# Interface edits in a minibinder against a MIP18 family-like protein

The starting design was a 68-residue minibinder that set two helices and their connecting loop against a MIP18 family-like domain-containing protein from Planctomycetaceae.

Target sequence: MSSDLPTLPDVPCPVPATPEPAAAAEAPAEPKTYDGPPPDETAMIEALKEVIDPELMINIVDLGLVYTITLDERQVHVDMTLTSPACPAGPQIVQQSKMALERLGGIEKANIRLVMSPPWSPARMTDEARDILGIF

Starting binder: PPHSPRAALESLYAFYDYFENDYEFAEFAIMVVRESLPSDAERRRVIRELGKRYGEDLLRILLDLYNQ

A model of the two together, with the target as the first chain:
Amino acid sequence: MSSDLPTLPDVPCPVPATPEPAAAAEAPAEPKTYDGPPPDETAMIEALKEVIDPELMINIVDLGLVYTITLDERQVHVDMTLTSPACPAGPQIVQQSKMALERLGGIEKANIRLVMSPPWSPARMTDEARDILGIF
Amino acid sequence: PPHSPRAALESLYAFYDYFENDYEFAEFAIMVVRESLPSDAERRRVIRELGKRYGEDLLRILLDLYNQ
Repeated sequence: MSSDLPTLPDVPCPVPATPEPAAAAEAPAEPKTYDGPPPDETAMIEALKEVIDPELMINIVDLGLVYTITLDERQVHVDMTLTSPACPAGPQIVQQSKMALERLGGIEKANIRLVMSPPWSPARMTDEARDILGIF
Repeated sequence: PPHSPRAALESLYAFYDYFENDYEFAEFAIMVVRESLPSDAERRRVIRELGKRYGEDLLRILLDLYNQ
């Protein structure tokens, strides 16, 4: 029974036939424990590029919102900021960043920290992002 | 566009857990109210509501930063 989360069934609800064991629960990948190597910085940056600022329609990496990324064993620590403290999409951006990193292999937990110093400015954007927004 | 006091509070409540400590949260919150709310009364209203929710230690930091 998965109404809100499209996870695969791993509950013995409707039938005593416990399906199959091992892969039954996507959850079993379950463990945030990984045997493979942790991701490199490029992989973490690419994951964060999936997070789009919905007001500017540009990913947060190209906007220059990601100040630091560090990996300590299997925990990622990200310092990031917002284009404005009053950004209405800020909470969504932070949550999506955490989720994008935690979906990577080799990461147990992503810790996002908001930092307001130094303040964001358009100078932090990539040349491509500034071209898209028409900022000369 | 500028936020209302309610919108500012909802945003600040959503951000609270992402700051390392109350002081950093307070610095952020003061930036939010100064950029989002045009009136001193609205800004102080948000500050008081944050104090009610998170406690007197935070309220004291907020007032110190706001009154600088």

On the binder's first helix, A14 met target P91, and F15 lay among target L82, G90, P91 and L114. In the binder's loop, Y18 and F19 gathered around target strand residue L114, while E20 formed a salt bridge with target R113. From the second helix, F28, M31, V32 and E35 covered the target loop at P85.

All structures and outcomes were computed from models of the complex, not measured. Each mutant was made from, and compared with, the best design so far, called the baseline.

## 1. P1T and S11Y

The binder's terminal P1 had no lasting contact, and S11, on the first helix, only grazed target P91. The mutant was predicted to bind more tightly and became the baseline. T1 met target A86, while Y11 lay against target P85, A86, C87 and P91 and hydrogen-bonded to the backbone of P85 and C87. Binder E24 gained a salt bridge to target R113, and binder F28 left target L82. Tyrosine's long reach and hydroxyl plausibly suited this loop, although this mutant did not separate the edits.

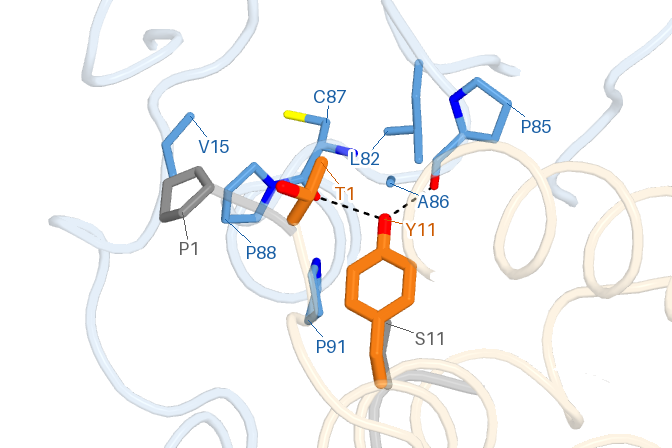
S11Y and P1T, with old side chains in gray laid onto the new pose, new ones in orange, and target residues including P85, A86, C87 and P91 in blue. The close-ups each come from a single predicted structure, whose polar contacts are dashed; the text counts only contacts that most of the models share.

## 2. E24W and E35S

On the binder's second helix, E24 paired with target R113 and E35 rested against target A86. Computed binding went down sharply. The mutant could not be placed reliably on the target; the loss of charge opposite R113 may have contributed, but neither edit was isolated.

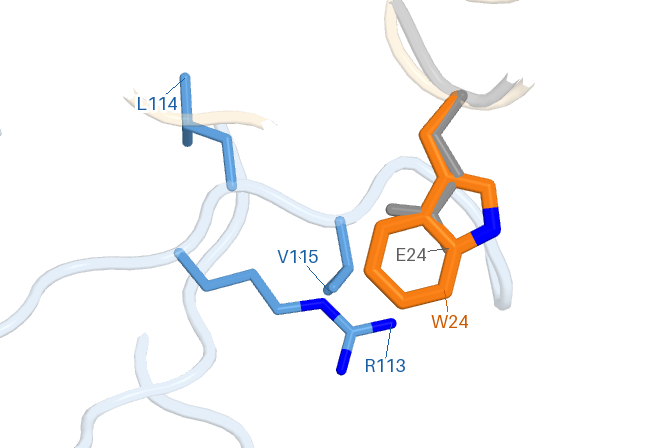
E24W laid onto the earlier pose, beside target R113, L114 and V115.

## 3. F15L

The ring of binder F15 contacted target L82, G90, P91 and L114. Leucine was predicted to strengthen binding greatly and was carried forward. L15 kept P91 and L114, gave up L82 and G90, and reached target V94. A smaller, branched side chain probably fitted this hydrophobic patch better than a rigid ring.

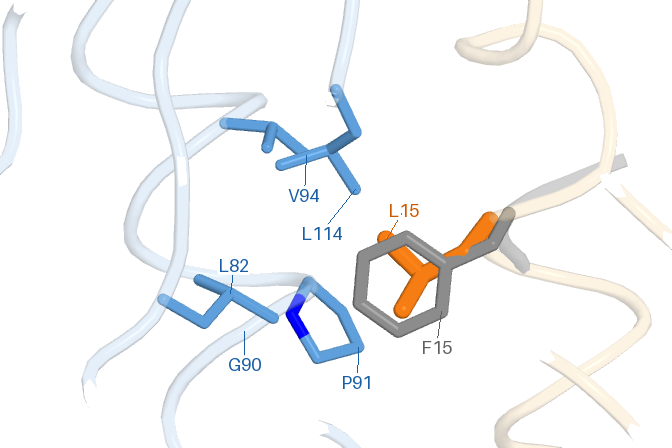
F15L among target L82, G90, P91, V94 and L114.

## 4. S4T and L15F

Binder S4, in the N-terminal loop, had no regular partner, whereas L15 touched target P91, V94 and L114. This mutant scored far below the baseline. T4 stayed free, and F15 added target L82 and G90 to leucine's contacts. Given mutant 3, the restored ring was the likely cause: touching more residues need not mean fitting better.

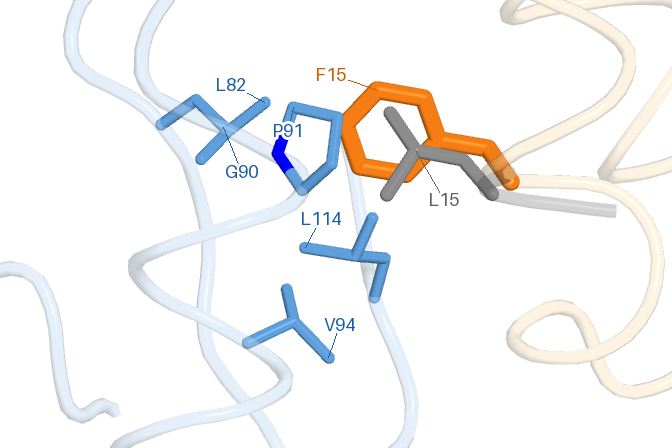
L15F with target L82, G90, P91, V94 and L114.

## 5. Y18V

In the binder's connecting loop, Y18 lay against target V94, I112 and L114 and shared a backbone hydrogen bond with L114. The predicted effect of valine was negative. V18 preserved the bond and the L114 contact but lost V94 and I112, suggesting that it was too short to span the target's strand and helix.

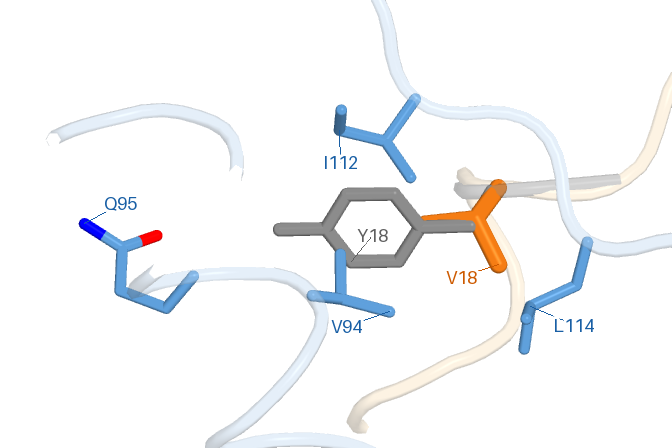
Y18V near target V94, Q95, I112 and L114.

## 6. T1W and E35Y

Binder T1 touched target A86, and E35 lightly brushed target S84, P85 and A86. The mutant was predicted to bind much more weakly. W1 lay against target C87 and P88 instead, while Y35 found no stable partner. Bulky rings may have been awkward around this loop, though either edit could have been responsible.

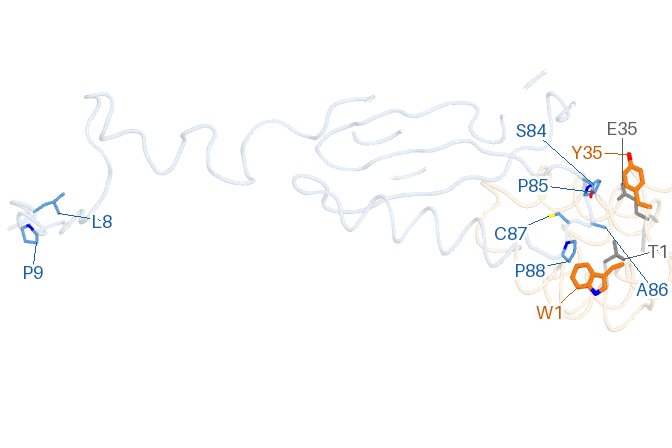
T1W and E35Y around target S84 to P88, with L8 and P9.

## 7. F28I and E35L

On the binder's second helix, F28 contacted target P85 and M116, while E35 skimmed target S84 to A86. Together, the edits were predicted to weaken binding markedly. I28 kept the ring's partners and L35 just reached A86, but binder M31 lost target M116. Looser packing or the removal of a polar group could have accounted for the decline.

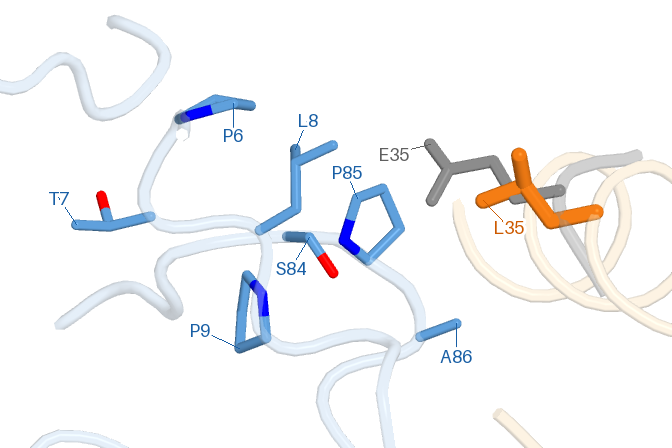
E35L near target S84, P85, A86 and the stretch from P6 to P9.

## 8. Y18T and E20I

Binder Y18 spanned target V94, I112 and L114, and E20 was salt-bridged to target R113. Computed binding fell steeply. T18 retained only L114, backbone bond included, and I20 touched R113 without any charge to offer. Binder E24 also lost its bridge to R113, although E35 gained a hydrogen bond to the backbone of target A86. The combined loss of hydrophobic cover and charge pairing probably outweighed that gain.

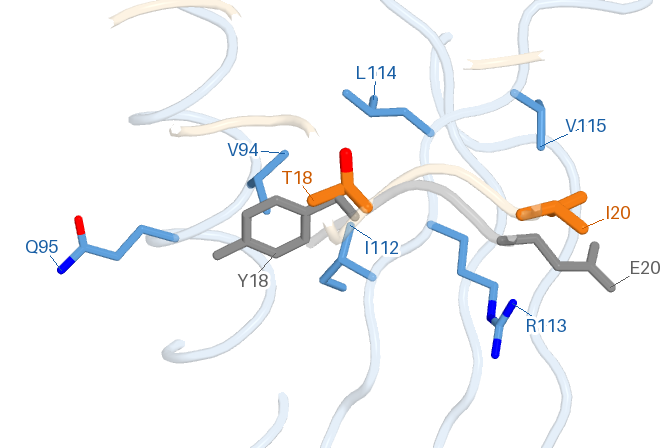
Y18T and E20I beside target V94, I112, R113 and L114.

## 9. V32Q

V32, on the binder's second helix, sat against target P85 and A86. Glutamine had a strongly negative predicted effect. Q32 held only P85, and binder Y11 also lost A86, while binder F28 regained target L82. A longer, polar side chain seemed poorly matched to this small nonpolar surface.

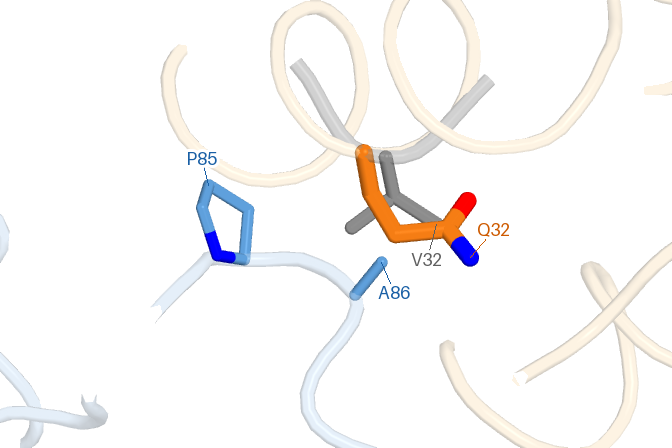
V32Q opposite target P85 and A86.

## 10. S4T and D22L

Neither S4, in the binder's N-terminal loop, nor D22, on its second helix, was in sustained contact with the target. The mutant scored above the baseline, and both edits were kept. T4 and L22 also stayed off the interface, so the contacts did not explain the gain.

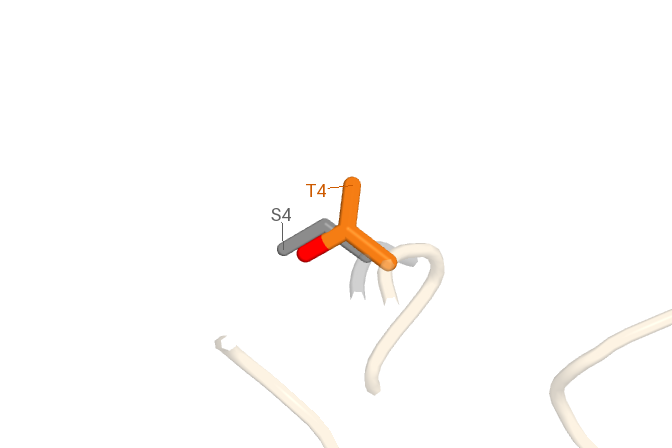
S4T, with no target residue near enough to be drawn.

## 11. E24V and F28L

Binder E24 formed a salt bridge with target R113, and F28 covered target P85 and M116. Predicted binding dropped a long way. V24 lost the bridge and only brushed target L114 and M116, whereas L28 kept the ring's partners. Binder L15 also lost target V94, and E35 lost a hydrogen bond to target S84 and contact with A86. These scattered losses suggested that the edits together had shifted the binder's seating.

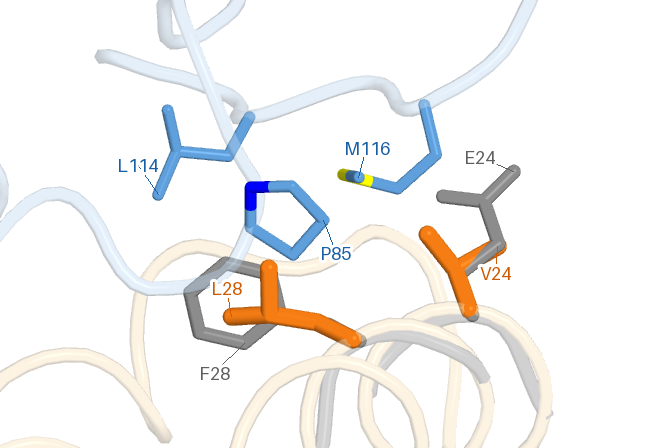
F28L and E24V near target P85, L114 and M116, with the old binder laid onto the new pose.

## 12. L15Y and Y18W

Binder L15 and Y18 shared target V94 and L114, with L15 also touching P91 and Y18 touching I112. The mutant scored far below the baseline. No dependable arrangement of the complex emerged, perhaps because enlarging both neighbours overcrowded the patch they shared.

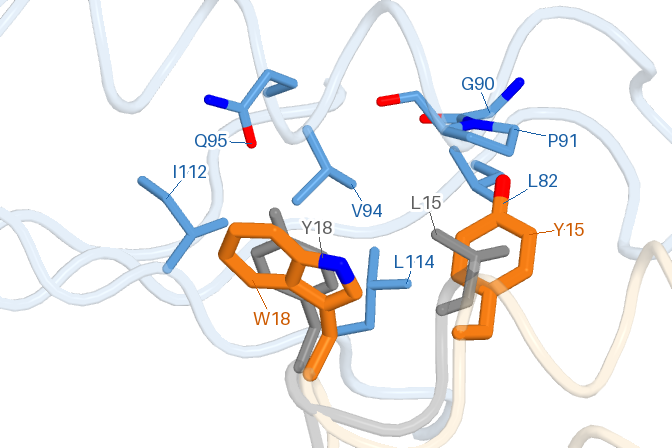
Y18W and L15Y with target residues including P91, V94, I112 and L114.

## 13. L15H

Binder L15 occupied the surface formed by target P91, V94 and L114. Histidine was predicted to weaken binding severely, and the binder's placement was again uncertain. A polar ring presumably suited this nonpolar site poorly, in keeping with leucine's advantage over phenylalanine in shape.

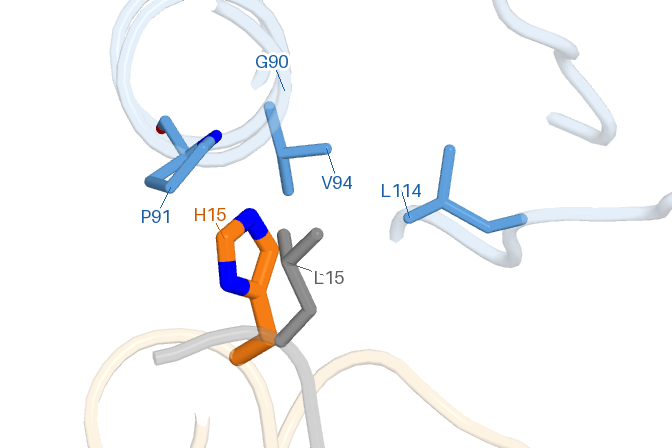
L15H beside target G90, P91, V94 and L114.

## 14. A14V and F19Y

A14, on the binder's first helix, touched target P91, and loop residue F19 touched target L114. The mutant was predicted to bind far more weakly. Both new residues kept those partners, although binder V32 lost target A86. There may have been little room for a branch or a hydroxyl, but the contacts gave no clear explanation.

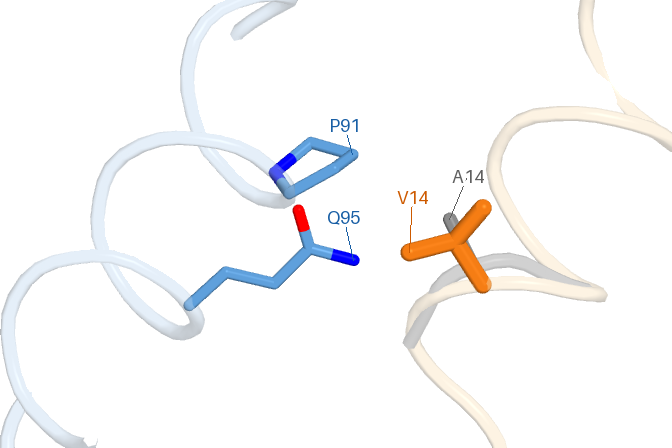
A14V near target P91 and Q95, with the old binder laid onto the new pose.

## 15. T1P

This edit restored the binder's original first residue in place of T1, which contacted target A86. Computed binding was essentially unchanged, and the baseline kept threonine. P1 made only glancing contact with target A86 and P88. The indifference to this reversal suggested that S11Y had supplied most of the gain in mutant 1.

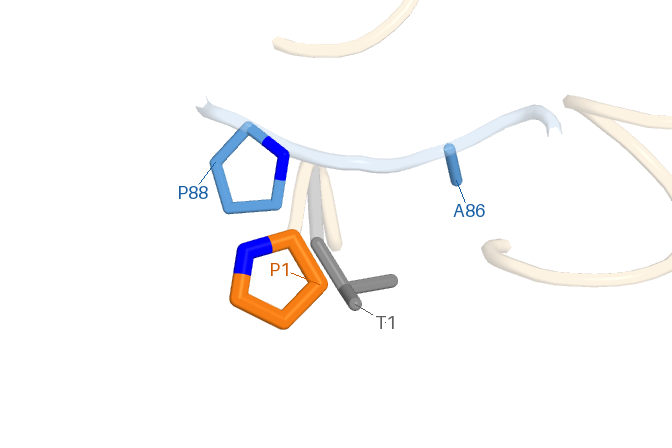
T1P beside target A86 and P88.

## 16. M31L and V32W

On the binder's second helix, M31 met target P85 and M116, and V32 met P85 and A86. The predicted effect was strongly negative. L31 lost M116, while W32 kept valine's partners and hydrogen-bonded to the P85 backbone. Binder Y11 exchanged target A86 for P88, and E35 lost target S84 and A86. The large indole may have displaced its neighbours, though the shorter reach of L31 could also have mattered.

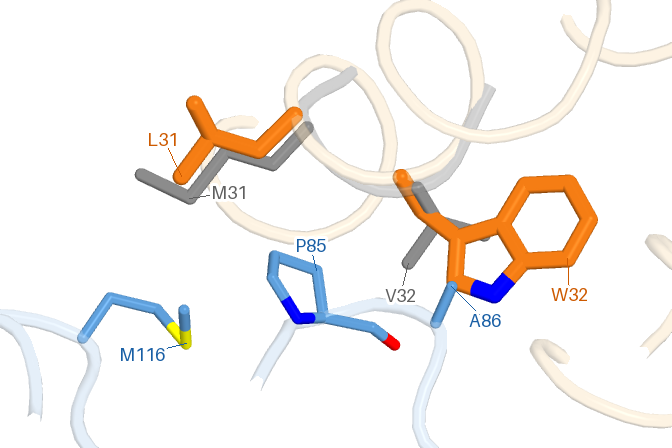
V32W and M31L near target P85, A86 and M116, with the old binder laid onto the new pose.

## The final design and what the target favors

The best design was mutant 10, carrying P1T, S4T, S11Y, F15L and D22L. Its interface was modelled with confidence, and it was predicted to bind far more tightly than the starting design.

Final binder: TPHTPRAALEYLYALYDYFENLYEFAEFAIMVVRESLPSDAERRRVIRELGKRYGEDLLRILLDLYNQ

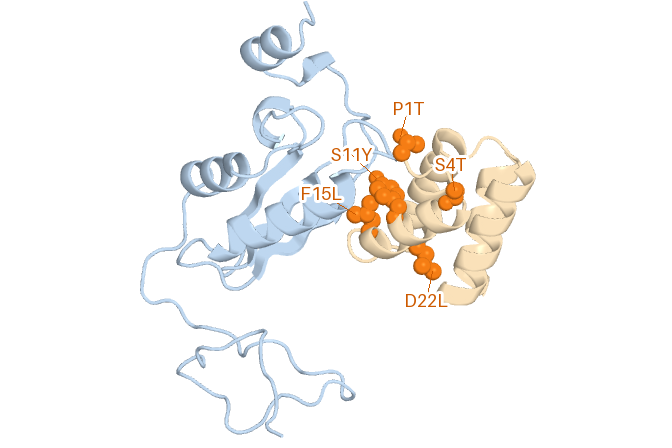
The final complex, with the target in pale blue, the binder in pale orange and side chains that differ from the start as orange spheres.

At the hydrophobic patch formed by target P91, V94 and L114, the predictions favored leucine at binder position 15 over every ring tried. Beside it, they favored tyrosine at 18, long enough to reach target V94 and I112 while its backbone bonded to L114. At the target's P85 to C87 loop, they favored a compact, nonpolar valine at binder position 32 and, by inference, a tyrosine at 11 that could hydrogen-bond to the backbone.

Evidence for the rest of the interface came only from paired edits. It supported keeping binder A14 small, F19 nonpolar, E20 and E24 acidic opposite target R113, F28 and M31 over target P85 and M116, and E35 near target S84. The changes most clearly disfavored were a ring at binder position 15, a short side chain at 18 and glutamine at 32; pairs that removed an acid facing the target or introduced tryptophan also fared poorly in the predictions.